The target is a CdiI immunity protein domain-containing protein from Candidatus Competibacteraceae. The site on it combines helices and loops, with acidic side chains around a patch of aliphatic and aromatic ones.

Target sequence: MTENQYPRLADFMGGWFHQDFDIEGETVAEVVAVFLNVTPLVEQEALRADIERFLAEHMHQLDDDFEAIFQPDVLPYALSGSTRAFLEEIRALLAPD

The starting design is a 63-residue minibinder: MTPEELYETREDLIEIAFQAGDYELAIRHARTIAEEFPDKRAFMERVIEQLEIALARQRARAQ

Predicted starting complex, target first:
């Protein structure tokens, strides 16, 4: 329907931080660790690229733009303390070993 | 200080409090943003709602 400019990040938010996510029961790091274990490297790199591109293109209105584009059920502020911290944490966890 | 810089400063306070595990303080900073930035109020009320869930669970596990 509506084309998302960040399709891997959109799929990641919808699939891994959906409305039934237990904010207190899982950390961002724990979620990403499972994602890394079940997801091909090329898709991990595509997600990291989407995050890097989003941060570069939306740095001045990060909260507003993230909300508008991804409409997250679980807010990054409740996961990592801010939208920036959330995205930077995930990007760092996606770095190759 | 521009309004954008003030917002970013308040955002940093939420992040710092959250990462220290002080959800009550993070909520207070989010309320300050809601008061200072009316266009952010609805968003910050959602943030507060989710942080209050985290706070309640933190307190239940600590007691």
């Amino acid at each position: 329907m509506t084309e998302n400019q960040y399709p891997r990040l959109a799929d990641f938010m919808g699939g891994w931080f959906h409305q039934d996510f237990d904010i207190e029961g899982e950390t961002v790091a724990e979620v990403v660790a499972v994602f890394l274990n079940v997801t091909p490297l090329v898709e991990q790199e595509a997600l990291r690229a989407d995050i890097e591109r989003f941060l570069a293109e939306h740095m001045h209105q990060l909260d507003d733009d993230f909300e508008a584009i991804f409409q997250p059920d679980v807010l990054p502020y409740a996961l990592s303390g801010s939208t920036r911290a959330f995205l930077e944490e995930i990007r760092a966890l996606l770095a190759p070993d | 200080m521009t309004p954008e810089e003030l917002y970013e400063t308040r955002e940093d306070l939420i992040e710092i409090a959250f990462q220290a595990g002080d959800y009550e303080l993070a909520i207070r900073h989010a309320r300050t943003i809601a008061e200072e930035f009316p266009d952010k109020r609805a968003f910050m009320e959602r943030v507060i709602e989710q942080l209050e869930i985290a706070l309640a669970r933190q307190r239940a596990r600590a007691q």

All the complexes described here are modeled, and every binding outcome is a prediction drawn from them, not a measurement.

The binder meets the target with helices 1 and 3, covering the target's stretch from P72 to A85 and reaching its acidic D22, E24, D63, D64 and E67. Each trial is made on, and compared with, the template: the best design so far, initially the starting one.

What does Q50V do on binder helix 3?

Prediction: The variant is predicted to bind more weakly. Glutamine rests against target I23 and L75 and hydrogen-bonds to the backbone of D73 and L75. Valine touches only target A78, and binder R46 loses its bond to the backbone of target P72. A short hydrocarbon side chain cannot make glutamine's hydrogen bonds, which probably explains the decline.

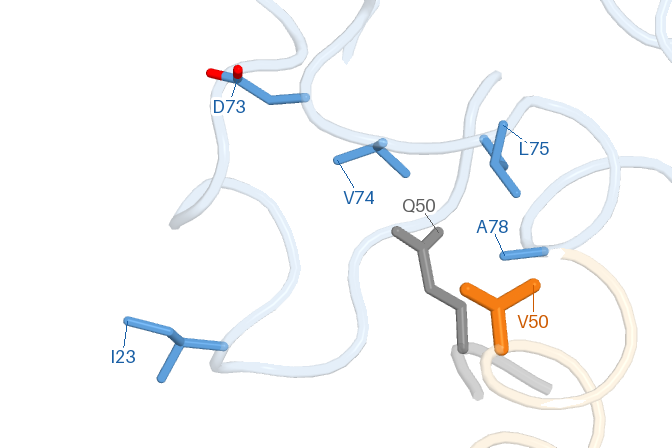
Q50V, with the old side chain in gray, the new one in orange, and target I23, D73, L75 and A78 in blue. Here and below, any dashes link polar atoms that lie close in one sampled model; a bond that most other predictions lack is treated as absent in the text.

How does F43L, on the same helix, fare?

Prediction: Predicted binding is about the same, and the template keeps F43. Leucine holds on to phenylalanine's contacts with target D63 and L75 but gives up Y77, suggesting that an aromatic ring is not essential here.

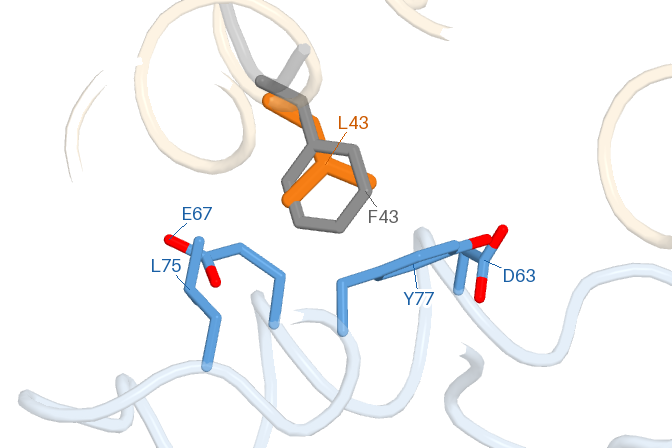
F43L beside target D63, E67, L75 and Y77.

What about M44K, one position along?

Prediction: This design is predicted to bind much more weakly. Methionine's packing against target Y77 becomes a hydrogen bond from lysine. On helix 1, E11 stops packing against target Y77, E15 leaves target A85, and Y7 moves its hydrogen bond from target D63 to D64. The target's tyrosine ring seems to prefer a nonpolar neighbor here.

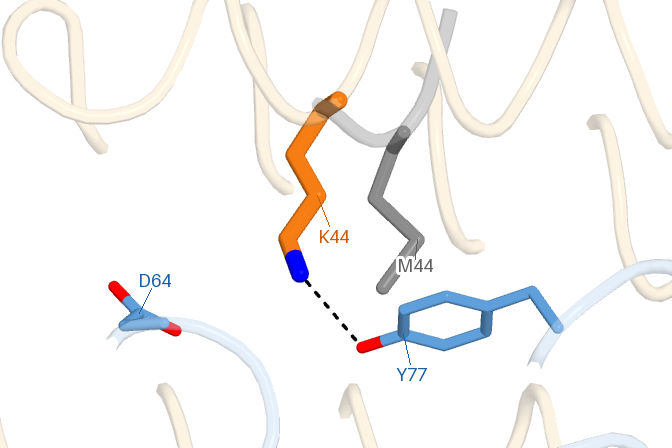
M44K near target D64 and Y77.

What happens with E11Q/L51R, which alters helices 1 and 3 together?

Prediction: Much weaker binding is predicted. Q11 removes a negative charge near target D63 and hydrogen-bonds to D63 and Y77, but lacks glutamate's packing against Y77. Where L51 only grazes target Y77 and A78, arginine forms a salt bridge with target E24 and a bond to the A78 backbone. Meanwhile, binder Y7 and E15 lose hydrogen bonds, and F43 loses touch with target D63. Those losses may outweigh the gains, though neither replacement can be blamed alone.

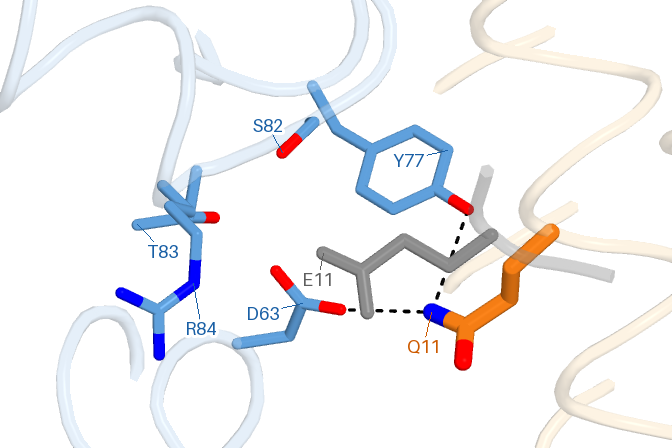
E11Q among target D63, Y77, S82 and R84.

How does the interface respond to F43Q?

Prediction: The binder is predicted to bind far more weakly. The model finds no reliable placement for it, so new contacts cannot be read. A polar amide is presumably a poor substitute for a ring lying against target L75 and Y77.

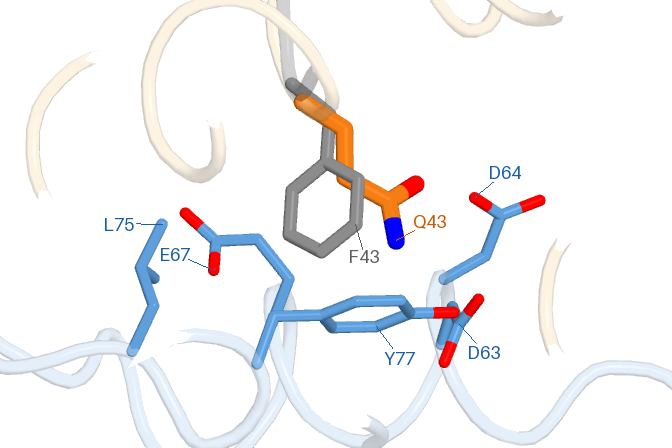
F43Q laid onto the template's pose, with target D63, L75 and Y77.

What comes of Q50R?

Prediction: Predicted binding weakens sharply. Arginine forms a salt bridge with target D22 and touches A78, but glutamine's bonds to the D73 and L75 backbone disappear. Binder F43, R46 and V47 also shed contacts, while R57 gains a bond to the target D22 backbone. Pairing charges apparently does not repay the lost fit along the loop.

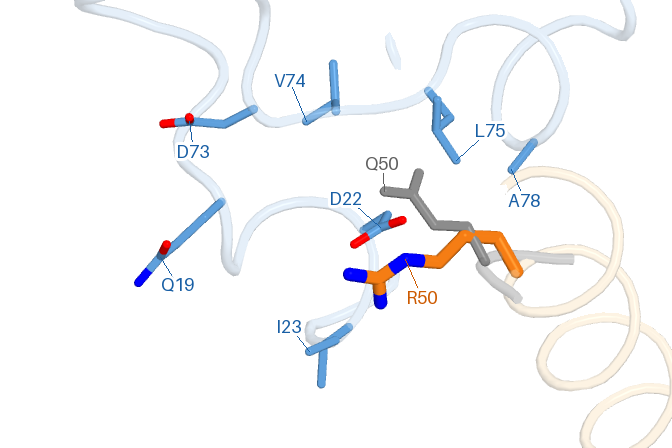
Q50R with target D22, I23, D73, L75 and A78.

And M44F/V47M, both on helix 3?

Prediction: The pair is predicted to bind much more weakly. F44 only brushes target Y77, where methionine sits snugly. M47 keeps valine's contact with Y77 but not with target L75. Binder E11 loses its hydrogen bond to Y77, although E15 gains a backbone bond to target G81. Both new residues are hydrophobic, so shape may be the problem, but their effects cannot be separated.

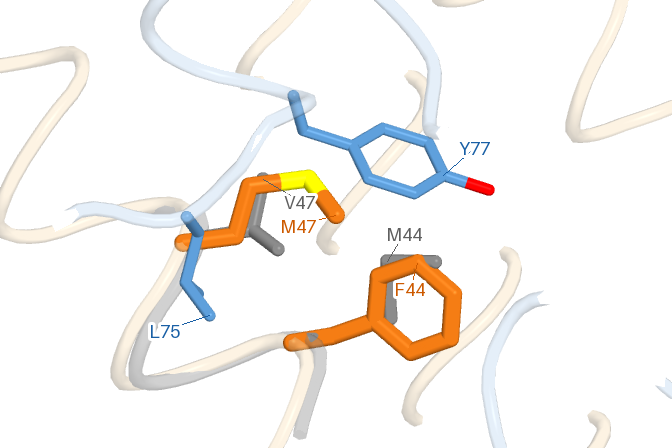
M44F/V47M against target L75 and Y77.

What is the effect of F43G?

Prediction: Far weaker binding is predicted, and no dependable complex emerges. Glycine has no side chain to set against target D63, L75 and Y77, and it tends to destabilize helices. Together with the leucine and glutamine results, this points to a need for hydrophobic bulk at position 43.

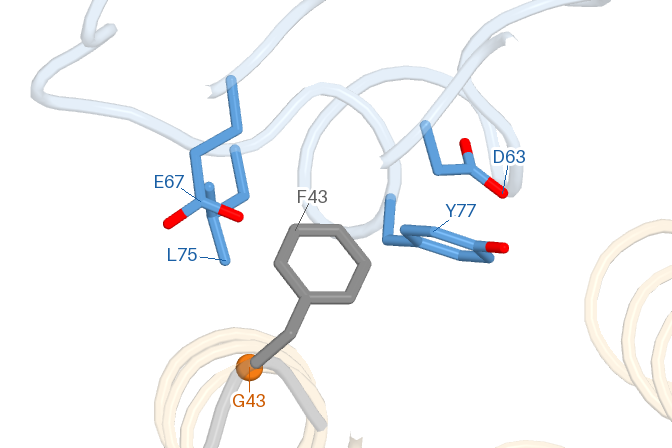
F43G facing target D63, E67, L75 and Y77.

Where does R46K/Q50I lead?

Prediction: This variant is predicted to bind much more weakly, and its position on the target is uncertain. In the template, R46 on helix 3 pairs with target E67, bonds to the P72 backbone and leans on L75. Lysine keeps the charge but not arginine's branched head, while isoleucine cannot supply Q50's hydrogen bonds. Either change could contribute.

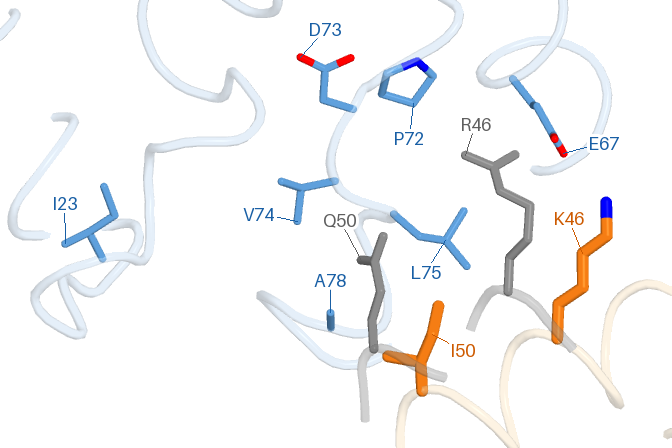
R46K/Q50I alongside target E67, P72, D73 and L75.

How does R46E compare with the template?

Prediction: It is predicted to bind more weakly. The salt bridge to target E67 gives way to two negative charges close together, and the contacts with target P72 and L75 vanish. Repulsion and lost contacts probably both matter.

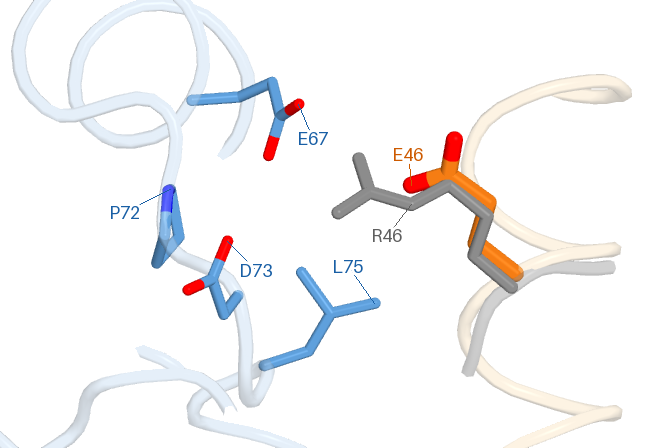
R46E near target E67, P72 and L75.

What does I14V do on helix 1?

Prediction: The design is predicted to bind more tightly, and it becomes the template. Valine is one carbon smaller than isoleucine, yet both sit against target Y77. The contacts do not explain the gain.

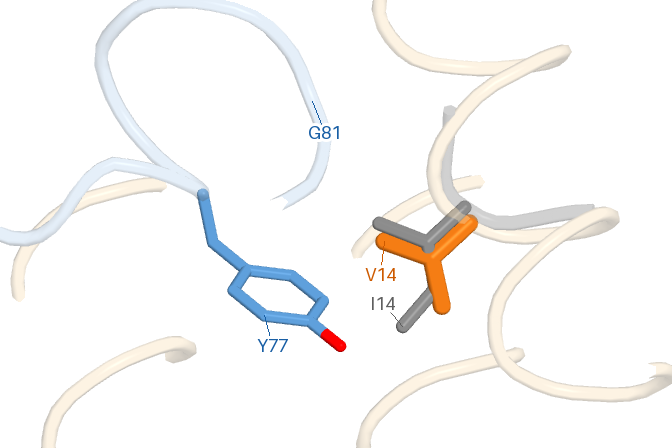
I14V next to target Y77 and G81.

What about F18H, a turn further along?

Prediction: Binding is predicted to be much weaker. Phenylalanine spreads across target A78, L79, S80 and G81. Histidine bonds to the A78 backbone but loses L79. Binder Q19 also loses its bond to the target S80 backbone and E15 its contact with G81, though Y23 gains a bond to target E24. This surface appears to suit a larger, nonpolar ring.

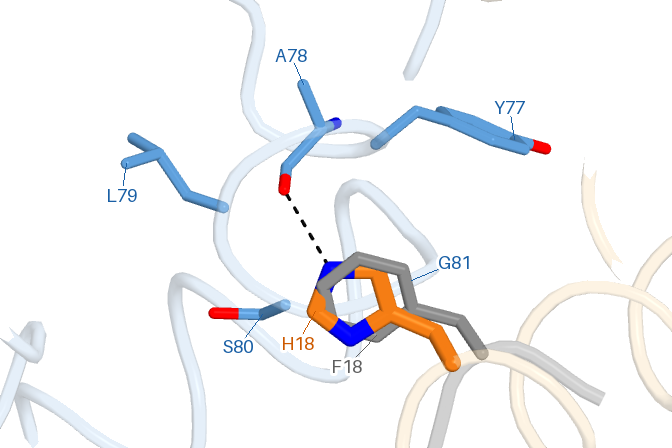
F18H over target A78, L79, S80 and G81.

How does E15R/Q50R turn out?

Prediction: The combination is predicted to bind far more weakly, with no trustworthy arrangement of the two chains. It replaces E15, which touches target G81, S82 and A85, and the glutamine that grips the target's D73 and L75 backbone. Q50R is already damaging alone in the earlier trial, so E15R's share is unknown.

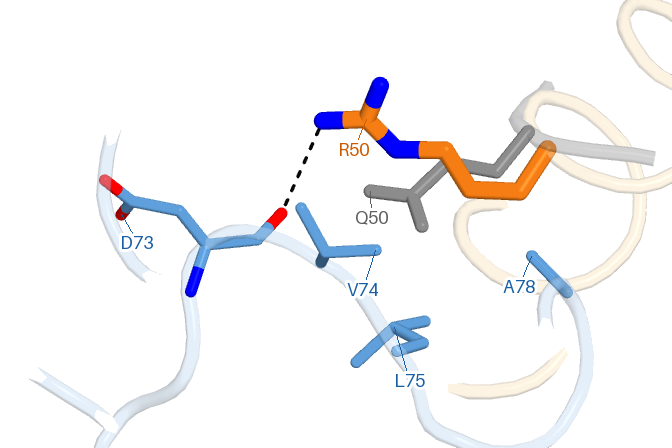
Q50R beside target D73, V74, L75 and A78.

What follows from E15A?

Prediction: Tighter binding is predicted, and E15A joins I14V in the template. Alanine gives up glutamate's contacts with target S82 and A85, including a hydrogen bond to S82. It stays against target G81, and their backbones now hydrogen-bond. Binder E11 and D12 both gain salt bridges to target R84. The smaller side chain may let helix 1 settle closer.

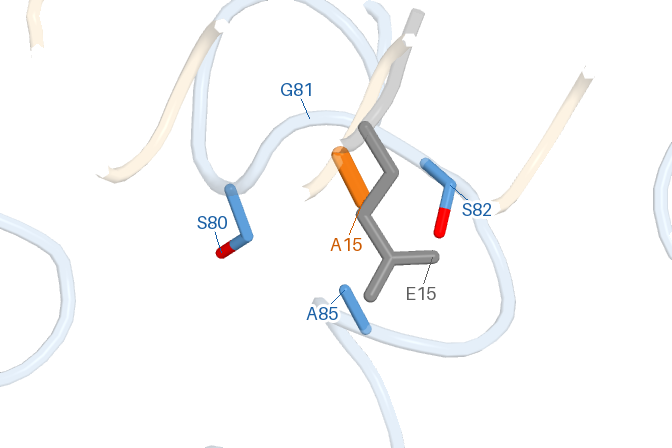
E15A with target S80, G81, S82 and A85.

What happens with E11S/A54V, on helices 1 and 3?

Prediction: This pair is predicted to bind more tightly, and both replacements enter the template. Serine hydrogen-bonds to target Y77 and removes the like charge near D63, at the price of glutamate's contact with target S82 and bridge to R84. V54 lightly touches target I23 and A78, where alanine makes no lasting contact. Binder R46 loses its bond to target P72. Reduced repulsion may help, but neither replacement is tested alone, and E11Q/L51R removes the same charge with the opposite outcome.

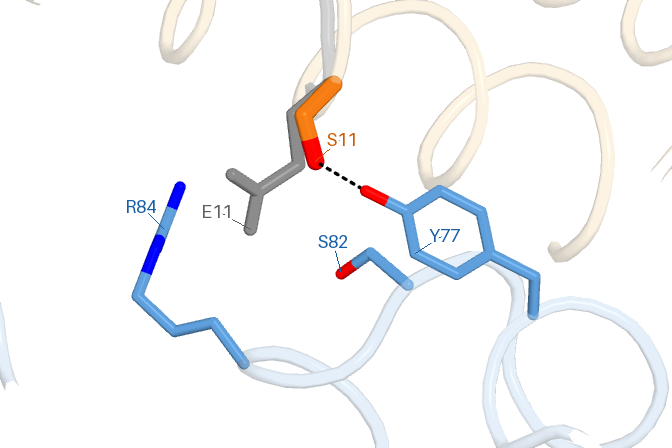
E11S among target Y77, S82 and R84.

How does E4H/F18K, both on helix 1, fare?

Prediction: It is predicted to bind much more weakly. Like glutamate, H4 touches and hydrogen-bonds to target H60, now through the target's backbone. K18 bonds to the target L79 backbone but no longer packs against A78 or L79. Despite some new packing elsewhere, binder D12 loses target R84 and V14 loses Y77. The F18H result makes the missing phenyl ring the likelier cause, though this trial does not isolate it.

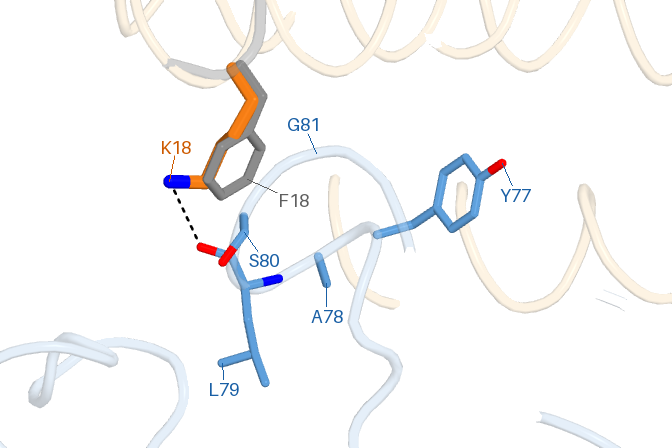
F18K across target A78, L79, S80 and G81.

What does Q50M bring?

Prediction: Weaker binding is predicted. Methionine lies against target V74, L75 and A78, and binder E8 gains a salt bridge to target R84, but the bonds to the D73 and L75 backbone are gone. As with valine and arginine, other contacts seem unable to replace them.

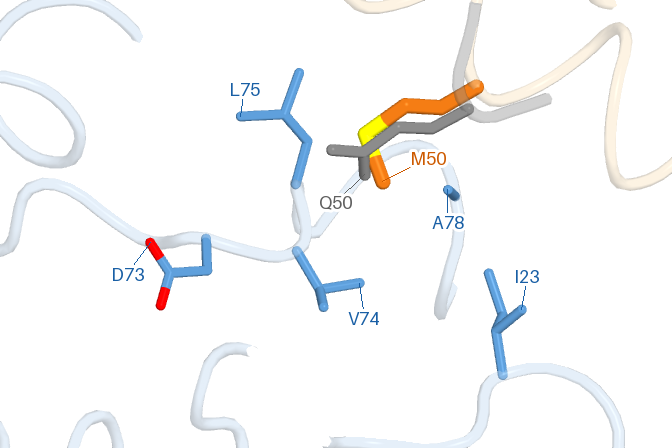
Q50M near target D73, V74, L75 and A78.

The best design overall carries E11S/I14V/E15A/A54V. It is predicted to bind much more tightly than the starting design, and its interface is modeled with confidence.

Final sequence: MTPEELYETRSDLVAIAFQAGDYELAIRHARTIAEEFPDKRAFMERVIEQLEIVLARQRARAQ

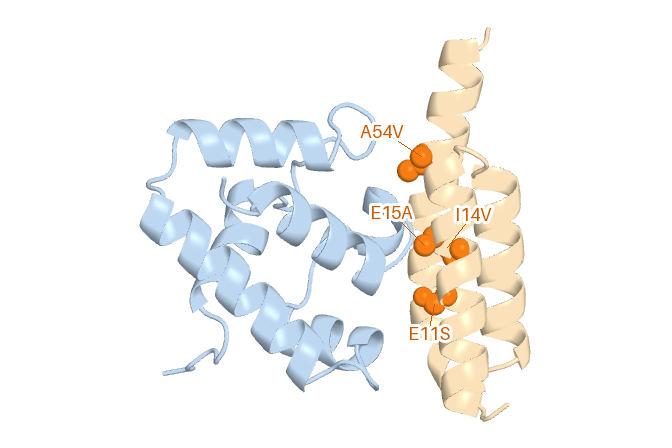
The final complex, with the target in pale blue, the binder in pale orange and the E11S/I14V/E15A/A54V side chains as orange spheres.

For this target, the predictions favor a closely fitted hydrophobic center. Binder V14, F43, M44 and V47 gather around target Y77, with F43 also reaching L75, while F18 covers target A78 to G81. Position 43 accepts phenylalanine or leucine, position 44 does best with methionine, and position 18 with phenylalanine.

Around that center, they favor specific polar partners: binder Q50 for the target's D73 and L75 backbone, and R46 for target E67. Binder K40 and D12 pair with target D64 and R84, though neither is varied. Small side chains suit helix 1, with valine at 14, alanine at 15 and, when accompanied by V54, serine at 11.

The predictions argue against polar or charged residues at binder positions 18, 43 and 44, glycine at 43, enlarging 44 and 47 together, an acid at 46, and trading Q50's hydrogen bonds for more packing or a salt bridge.